Editing an antibody Fv against an ANTAR domain protein

The starting design is an antibody Fv that sits against a helical stretch and an adjoining loop of its target, an ANTAR domain-containing protein from Actinomycetes.

Target sequence: MITSSSAQASVVPAPRSDADPELDELQARLRAAEERVANLERALLSNRRIGVAVGILMCSRRLTDEQAITALVAESQRRNRKVRELAETLILTGTLDDPPDPGPRGRR

Starting design: VH: QVQLVQSGAEVKKPGSSVKVSCKASGYTDTSTALSWVRQAPGQGLEWIGGINISDGNTNYNAKFQGRVTITVDKSTTTAYMELSSLRSEDTAVYFCARLFEISIGGFEDVWGQGTTVTVSS VL: DIQMTQSPSSLSASVGDRVTITCKASQSVFFLLAWYQQKPGKAPKFLIYAASNLDSGVPDRFSGSGSGTDFTLTISSLQPEDFATYFCQQGFDLPHTFGQGTKLEIK

Modelled complex:
């Protein structure tokens, strides 16, 4: 990091040598930290959507939260599809059943 | 009463493929799913993927996506797992397993005896 | 993917001891956790499903508890036949990931 501070008129940072082990370690730690943050953010978002889907089932089927979770997981296993995918479909369509036939507009 | 019987041990070279079979007997439920799980020597269990027997729908662990194909032959009640582009790290015991009663969640309640796959030059 | 972390990785205990093994999930799996016992050279044996329900034929010295992200397997009075490796598995979302295992050795 070091020598660029003495050249105040120049654009910094110039690339350092690939053989700088302290820089390589810091970059590896930064990449690892960035990956951990991204993973946590994805998990948080997925949990929220699953919670919304559980709430829809609790209301529409008059279930407890455990019964709604069980129904969602049972469909995931029956269809061999991820719970988060079924949760998104449920949020978009309002039902966990197979997509309803495109029928009369009174179907809902 | 349900039994899962797997094909015998395989020795393979890097870059080749292996296809392991799993014959089910005593099945009385057509809505059952099977999964494949592997265990490298001295290591833990790793879920590979699953298949719904009735409609053939599959899902794979992303780690194996593109290298694994799981199929079922309903007429013989036999499932197959094919893993391609083998590497030495694929040396493991490969298990097929039945998913426990779908209505209360799916866990592997019945296991095959395992098939040892060894990948070496 | 939901990561499952077991503690401890290995454990030594005497016959008659109470043993606890923990499993932590990287996000909520609600109550959808199973426990397996595996002896050397054998396939895993199903013990507990849905966090706390014993599979048929499992001795009642085994019990499971927990929900959400934190789960415990307890053996209330360790027997010689309980020497094995124990795995947890979440069954909430695909892929159904396993913990890395806990090796239980009898002193």
């Amino acid at each position: 990091m070091i020598t660029s501070s003495s050249a105040q008129a120049s654009v910094v940072p110039a690339p350092r040598s690939d053989a700088d082990p302290e820089l390589d370690e810091l970059q590896a730690r930064l990449r690892a930290a960035e990956e951990r943050v991204a993973n946590l953010e994805r998990a948080l978002l997925s949990n929220r959507r699953i919670g919304v889907a559980v709430g829809i089932l609790m209301c529409s089927r008059r279930l407890t939260d455990e019964q709604a979770i069980t129904a969602l997981v049972a469909e995931s296993q029956r269809r061999n599809r991820k719970v988060r995918e079924l949760a998104e479909t449920l949020i978009l369509t309002g039902t966990l059943d197979d997509p309803p036939d495109p029928g009369p507009r009174g179907r809902r | 009463q349900v039994q899962l019987v797997q094909s015998g041990a395989e020795v393979k070279k890097p870059g080749s493929s292996v296809k392991v079979s799993c014959k089910a007997s005593g099945y009385t439920d057509t809505s059952t799913a099977l999964s494949w799980v592997r265990q490298a020597p001295g290591q833990g269990l790793e879920w590979i993927g699953g298949i719904n027997i009735s409609d053939g729908n599959t899902n794979y662990n992303a780690k194996f996506q593109g290298r694994v194909t799981i199929t079922v032959d309903k007429s013989t009640t036999t499932a197959y797992m094919e893993l391609s582009s083998l590497r030495s790290e694929d040396t493991a015991v490969y298990f097929c397993a039945r998913l426990f009663e779908i209505s209360i969640g799916g866990f592997e309640d019945v296991w095959g005896q395992g098939t040892t796959v060894t990948v070496s030059s | 993917d939901i990561q499952m972390t077991q503690s401890p990785s290995s454990l030594s205990a005497s016959v008659g001891d109470r043993v606890t093994i923990t499993c932590k999930a990287s996000q909520s799996v609600f109550f959808l956790l199973a426990w397996y016992q595996q002896k050397p050279g054998k396939a895993p044996k199903f013990l507990i499903y849905a966090a706390s329900n014993l599979d048929s034929g499992v001795p009642d010295r085994f019990s499971g508890s927990g929900s959400g992200t934190d789960f415990t397997l307890t053996i209330s009075s360790l027997q010689p036949e309980d020497f094995a490796t124990y795995f947890c598995q979440q069954g909430f979302d695909l892929p159904h990931t396993f913990g890395q295992g806990t090796k239980l050795e009898i002193k």

Numbering is sequential along each chain, and residues not assigned to the heavy or light chain are the target's. The light chain supplies most of the nonpolar contact. In CDR-L1, light-chain Phe30, Phe31 and Leu32 cover the helix face bearing Glu66, Ile69 and Val73. In CDR-L3, light-chain Phe92 lies against Ile50, Val73 and Val83, while light-chain Leu94 follows the loop from Asn80 to Lys82. The heavy chain mostly contributes hydrogen bonds, along the stretch from Gln77 to Asn80. All structures and outcomes here come from computation, and none was measured in an experiment.

1. Light-chain Phe31Asn and Leu32Tyr lower the predicted affinity relative to the starting design. Light-chain Phe31 originally rests on Glu66 and Ile69, and light-chain Leu32 on Val73. The variant cannot be placed reliably, so it is only an inference that this helix face tolerates the added polar groups poorly.

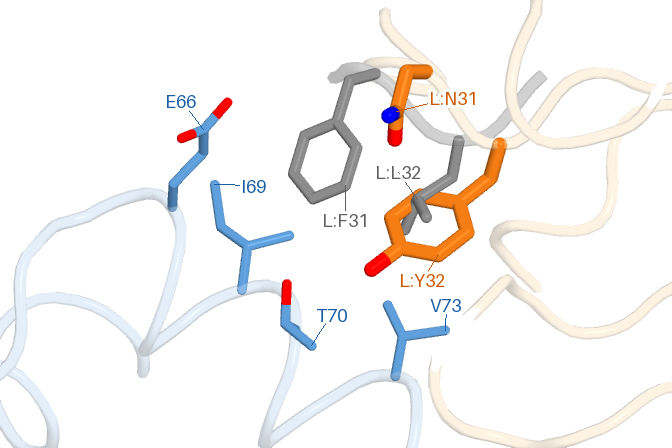
Light-chain Leu32Tyr and Phe31Asn beside Glu66, Ile69, Thr70 and Val73, with old side chains gray, new ones orange and target residues blue. These views use one predicted model apiece and draw its polar contacts as dashes; the description keeps to bonds found in a majority of the models.

2. With heavy-chain Ile104His and light-chain Leu32Trp, the modelled interaction gets weaker. The tryptophan extends the leucine's contact with Val73 to Ile69 and Thr70, and light-chain Phe92 also reaches Ile69. Heavy-chain position 104 has no consistent partner before or after. The broader contact does not explain the loss, which could come from either edit.

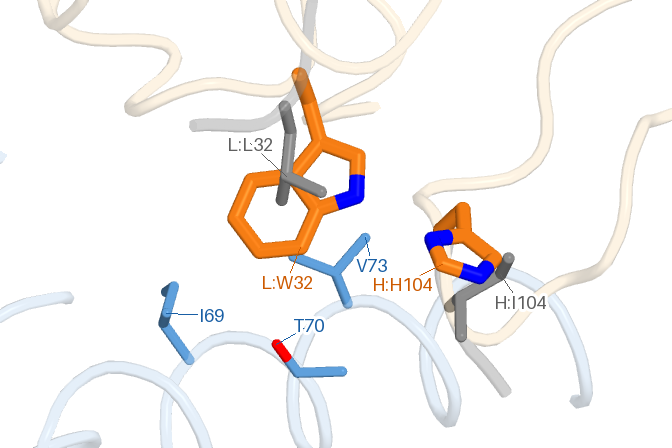
Light-chain Leu32Trp and heavy-chain Ile104His, shown with Ile69, Thr70 and Val73.

3. Light-chain Gln27His and Phe30Met come out far behind in the prediction. The original glutamine only grazes Ala43 and Asn47, whereas the phenylalanine leans on Ile69. Trading a rigid ring for a flexible chain may loosen that contact, but there is no dependable model of the variant to check.

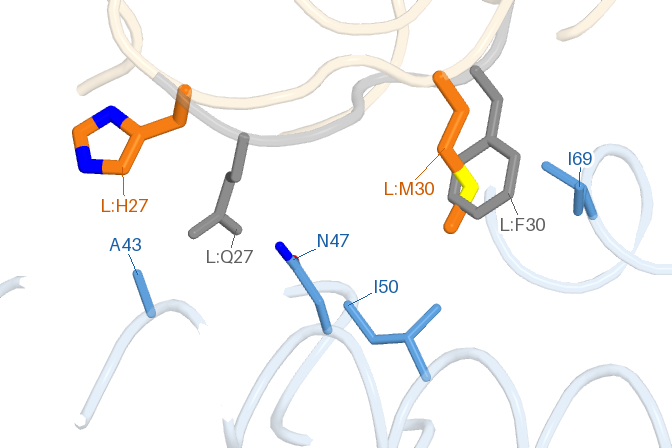
Light-chain Phe30Met and Gln27His near Ala43, Asn47, Ile50 and Ile69.

4. The pairing of heavy-chain Ile51His and Asn59Asp is computed to be strongly unfavorable. Both original CDR-H2 residues brush Asn80, and the asparagine also brushes Lys82. The new arrangement is uncertain, and such faint contacts do not account for so large a drop. Heavy-chain Ile51 may help support its own loop.

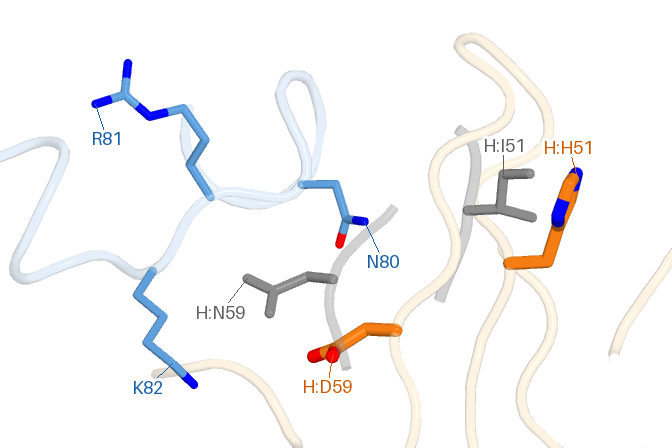
Heavy-chain Asn59Asp and Ile51His by the target loop of Asn80, Arg81 and Lys82.

5. Predicted affinity is much lower with heavy-chain Ile102Val and light-chain Leu32Tyr. The residues they replace touch Ala74 and Val73 respectively, and the variant finds no convincing position on the target. Both rounds with this tyrosine fall behind, which suggests that its hydroxyl is awkward here, although each includes another edit.

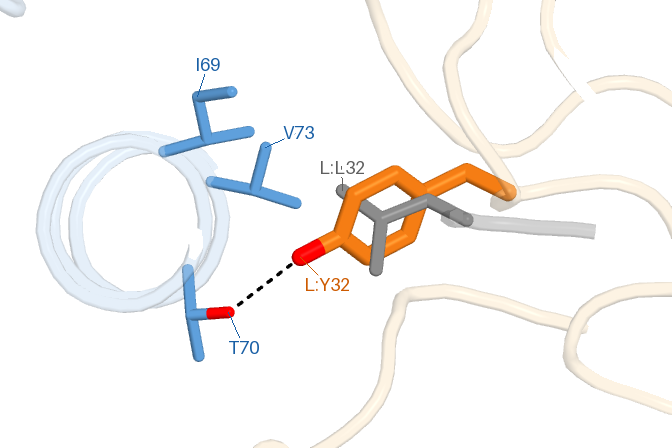
Light-chain Leu32Tyr facing Ile69, Thr70 and Val73.

6. Heavy-chain Asn57Ser and Asn59Trp make the modelled interaction much weaker. In the running best, heavy-chain Asn57 hydrogen-bonds to the backbone of Arg79 and uses its own backbone to bond with Asn80, which heavy-chain Asn59 skims. The new contacts cannot be assigned. Serine may be too short to reach Arg79, or tryptophan too bulky beside the loop.

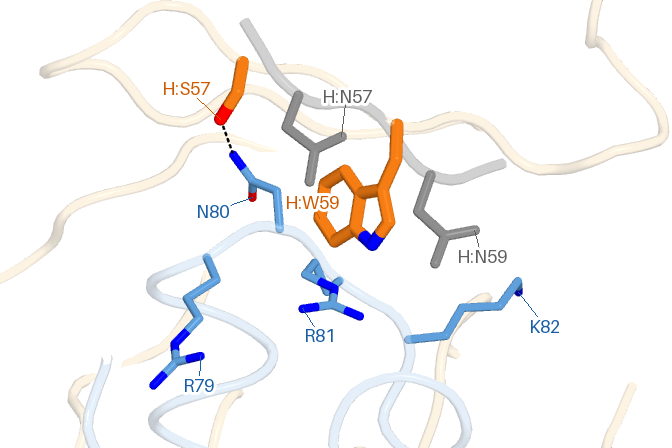
Heavy-chain Asn57Ser and Asn59Trp alongside Arg79, Asn80, Arg81 and Lys82.

7. Heavy-chain Gly105Ala with light-chain Leu94Lys comes out behind in the prediction. The alanine, like the glycine, scarcely meets Val73 and Gln77. The lysine exchanges the leucine's packing along Asn80, Arg81 and Lys82 for a hydrogen bond to Asn80 and a backbone bond to Lys82. Elsewhere, heavy-chain Thr58 bonds to Asn80, heavy-chain Ile104 meets Thr70 and light-chain Gln27 meets Ala43, while heavy-chain Ile102 leaves Ala74. The lost packing plausibly outweighs these gains, since polar groups must shed water to form their bonds.

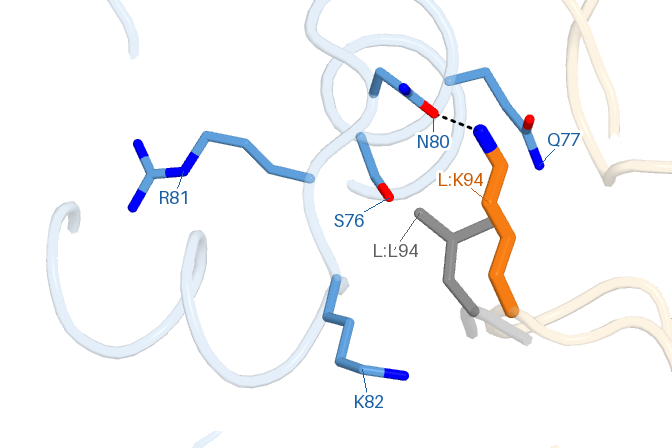
Light-chain Leu94Lys among Ser76, Gln77, Asn80, Arg81 and Lys82.

8. Heavy-chain Gly50Asp and light-chain Asp93Asn are computed to be highly unfavorable. The glycine's backbone originally bonds to Asn80, while light-chain Asp93 lies against Val83 and bonds to its backbone. With no trustworthy placement of the variant, crowding a charge into the glycine's space and altering the bond to Val83 both remain possible causes.

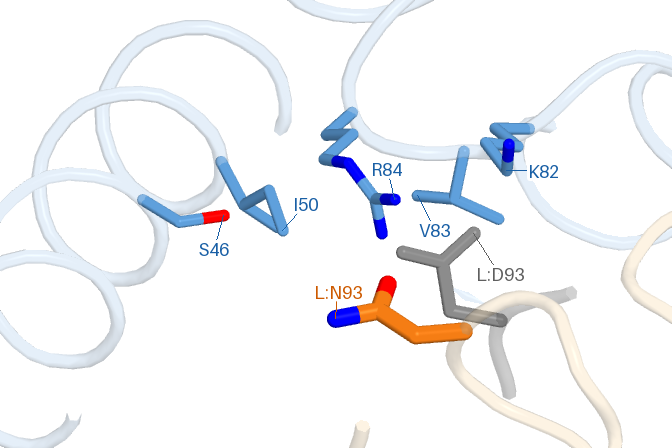
Light-chain Asp93Asn laid onto the earlier design's pose, with Ser46, Ile50, Lys82, Val83 and Arg84.

9. Light-chain Gln27Phe and Phe30Leu give a lower predicted affinity. As in round 3, the edits replace a glancing contact with Ala43 and Asn47 and a ring on Ile69, and the resulting geometry is unresolved. Both rounds fit a preference for the ring in this design, but neither separates it from the change at light-chain position 27.

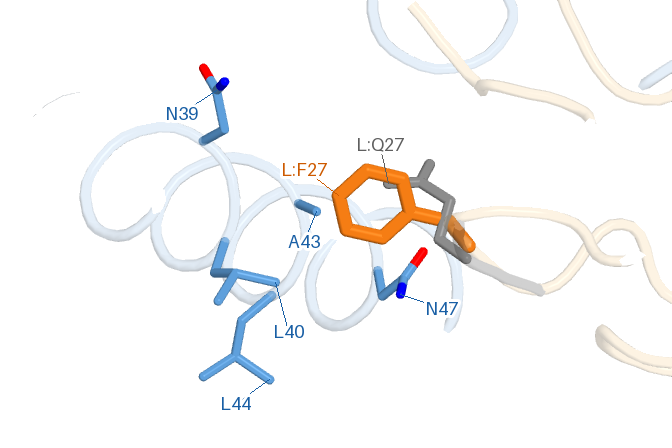
Light-chain Gln27Phe superimposed on the earlier design's pose, near Asn39, Leu40, Ala43, Leu44 and Asn47.

10. The modelled interaction weakens with heavy-chain Gly105Tyr and light-chain Phe30Tyr. The light-chain tyrosine keeps the contact with Ile69, and light-chain Gln27 gains a hydrogen bond to Asn47. The heavy-chain tyrosine only brushes Gln77, where the glycine brushes Val73 too. These contacts offer little explanation, though CDR-H3 may need the backbone freedom of glycine, which would also fit round 7.

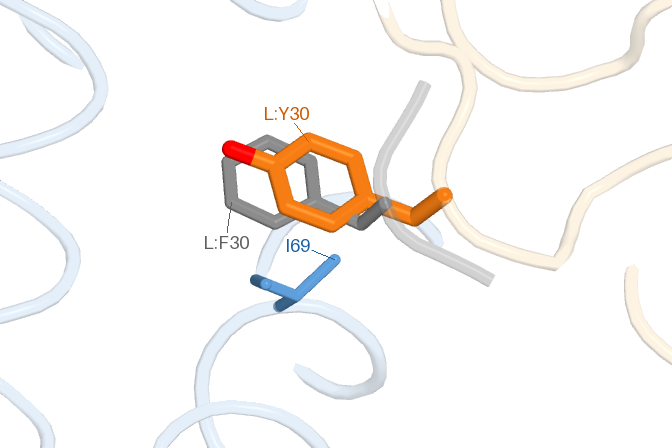
Light-chain Phe30Tyr next to Ile69.

11. With light-chain Leu32Phe and Leu94Ile, predicted affinity is higher, and both edits pass into the new running best. The phenylalanine spans Ile69, Thr70 and Val73, where leucine reaches only Val73. The isoleucine preserves the packing from Asn80 to Lys82 and adds a backbone hydrogen bond to Lys82. Light-chain Phe92 picks up Ile69, while heavy-chain Ile102 loses Ala74. Wider nonpolar cover of the helix with the loop still covered is a reasonable explanation. However, tryptophan reaches the same helix residues in round 2, and neither edit can take the credit alone.

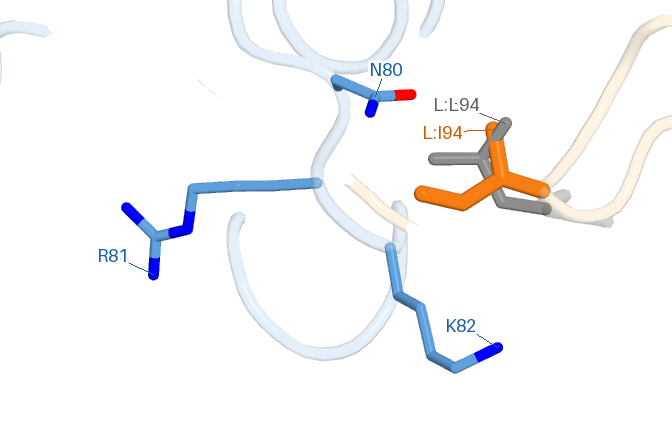
Light-chain Leu94Ile with Asn80, Arg81 and Lys82, the old binder laid onto the new pose.

12. Heavy-chain Ser54Asp and light-chain Pro95Leu fall behind the running best in the prediction. Heavy-chain position 54 makes no lasting contact in either form, and the proline's slight touch on Lys82 disappears. The Fv shifts, so that heavy-chain Asn57 engages Asn80 and light-chain Asp93 bonds to Gln77 instead of Val83. Heavy-chain Gly50 loses its bond to Asn80, and heavy-chain Asn52 comes off Arg79. The proline may be holding CDR-L3 in shape.

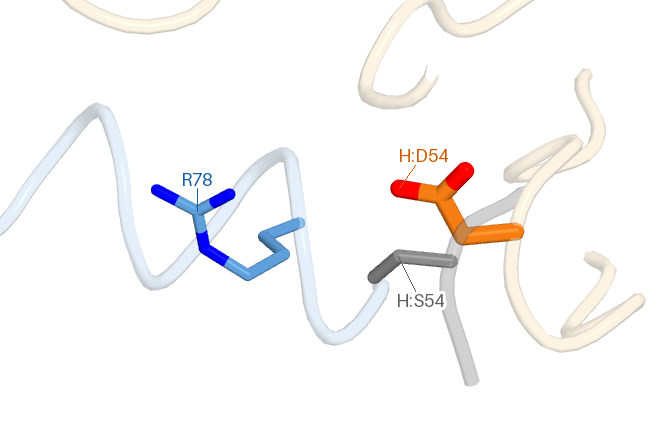
Heavy-chain Ser54Asp, shown with Arg78.

13. Light-chain Phe32Trp and Phe92Ile sharply lower the predicted affinity. In the running best the two rings share Ile69 and Val73, with light-chain Phe32 also covering Thr70 and light-chain Phe92 reaching Ile50 and Val83. No clear binding mode emerges for the variant. Enlarging one ring and removing the other probably disrupts this hydrophobic cluster.

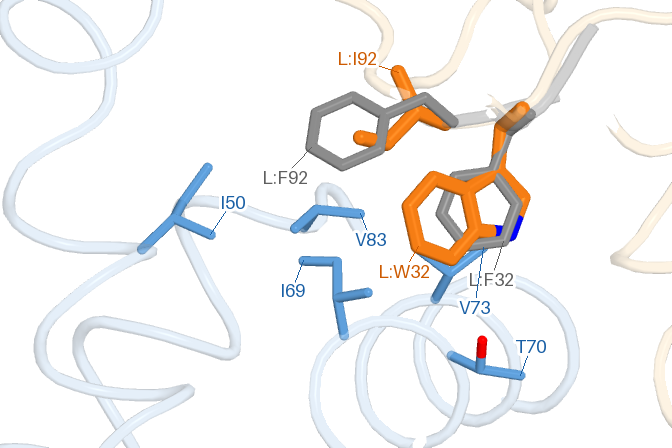
Light-chain Phe32Trp and Phe92Ile laid onto the earlier design's pose, with Ile50, Ile69, Thr70, Val73 and Val83.

14. Heavy-chain Gly50Thr and Asn59Ser leave the predicted affinity about level, and neither is kept. The threonine lacks the glycine's backbone bond to Asn80, but the serine settles against Asn80 more closely than its predecessor. As the Fv moves, heavy-chain Asn57 gains a backbone bond to Asn80, heavy-chain Ile102 meets Gln77 and heavy-chain Asn52 leaves Arg79. The gains and losses appear to cancel.

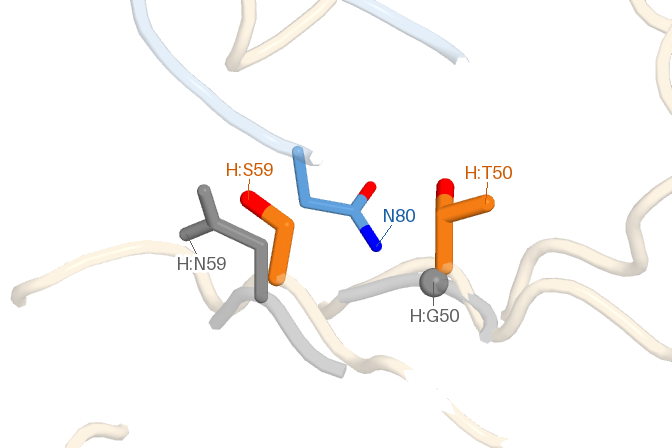
Heavy-chain Asn59Ser and Gly50Thr around Asn80, the old binder overlaid on the new pose.

15. Heavy-chain Asn57Tyr and Glu101Gln strengthen the modelled interaction, and both are carried forward. In the running best the asparagine only grazes Arg79 and Asn80, whereas the tyrosine lies against Arg81, whose long, flat-ended side chain suits an aromatic ring. The glutamate has no stable partner, but the glutamine bonds through its backbone to Gln77, and heavy-chain Ile102 regains Ala74. Removing the charge may let CDR-H3 settle closer, though the two edits' contributions cannot be separated.

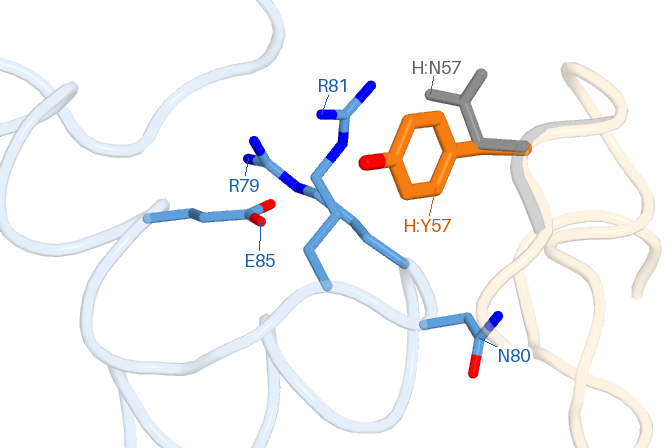
Heavy-chain Asn57Tyr with Arg79, Asn80, Arg81 and Glu85, the old binder laid onto the new pose.

The best design overall comes from round 15 and carries light-chain Leu32Phe and Leu94Ile with heavy-chain Asn57Tyr and Glu101Gln. It comes out far ahead of the start in the prediction, and its interface is modelled with moderate confidence.

Final design: VH: QVQLVQSGAEVKKPGSSVKVSCKASGYTDTSTALSWVRQAPGQGLEWIGGINISDGYTNYNAKFQGRVTITVDKSTTTAYMELSSLRSEDTAVYFCARLFQISIGGFEDVWGQGTTVTVSS VL: DIQMTQSPSSLSASVGDRVTITCKASQSVFFFLAWYQQKPGKAPKFLIYAASNLDSGVPDRFSGSGSGTDFTLTISSLQPEDFATYFCQQGFDIPHTFGQGTKLEIK

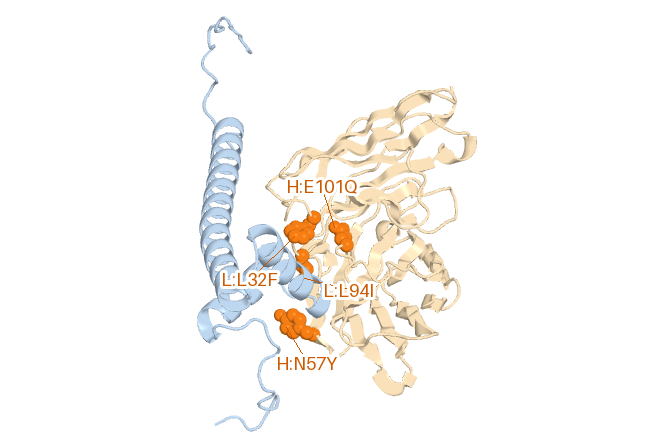
The whole final complex, with the target pale blue, the binder pale orange and side chains that differ from the start as orange spheres.

Against this target, the predictions favor nonpolar rings over the patch formed by Ile50, Ile69, Thr70, Val73 and Val83, supplied by light-chain Phe32 and Phe92, with light-chain Phe31 alongside on Glu66. Along the loop from Asn80 to Lys82 they favor side chains that pack, even though the loop is polar: an aliphatic residue such as light-chain Ile94, and a ring such as heavy-chain Tyr57 on Arg81. Hydrogen bonds largely involve backbone atoms. Heavy-chain Gln101 and light-chain Gly91 hold Gln77, heavy-chain Ala33 holds Arg78, heavy-chain Gly50 holds Asn80, and light-chain Asp93 holds Val83.

Because every edit comes paired with another, the warnings for single positions are tentative. In the light chain, the predictions disfavor tyrosine or tryptophan at 32, lysine at 94, removing the rings at 30, 31 or 92, and replacing Asp93 or Pro95. In the heavy chain, they disfavor aspartate at 50 or 59, tryptophan at 59 and replacing Gly105, while small neutral residues at 50 and 59 are tolerated together. Added contacts alone are a poor guide, since several variants gain them and still lose predicted affinity.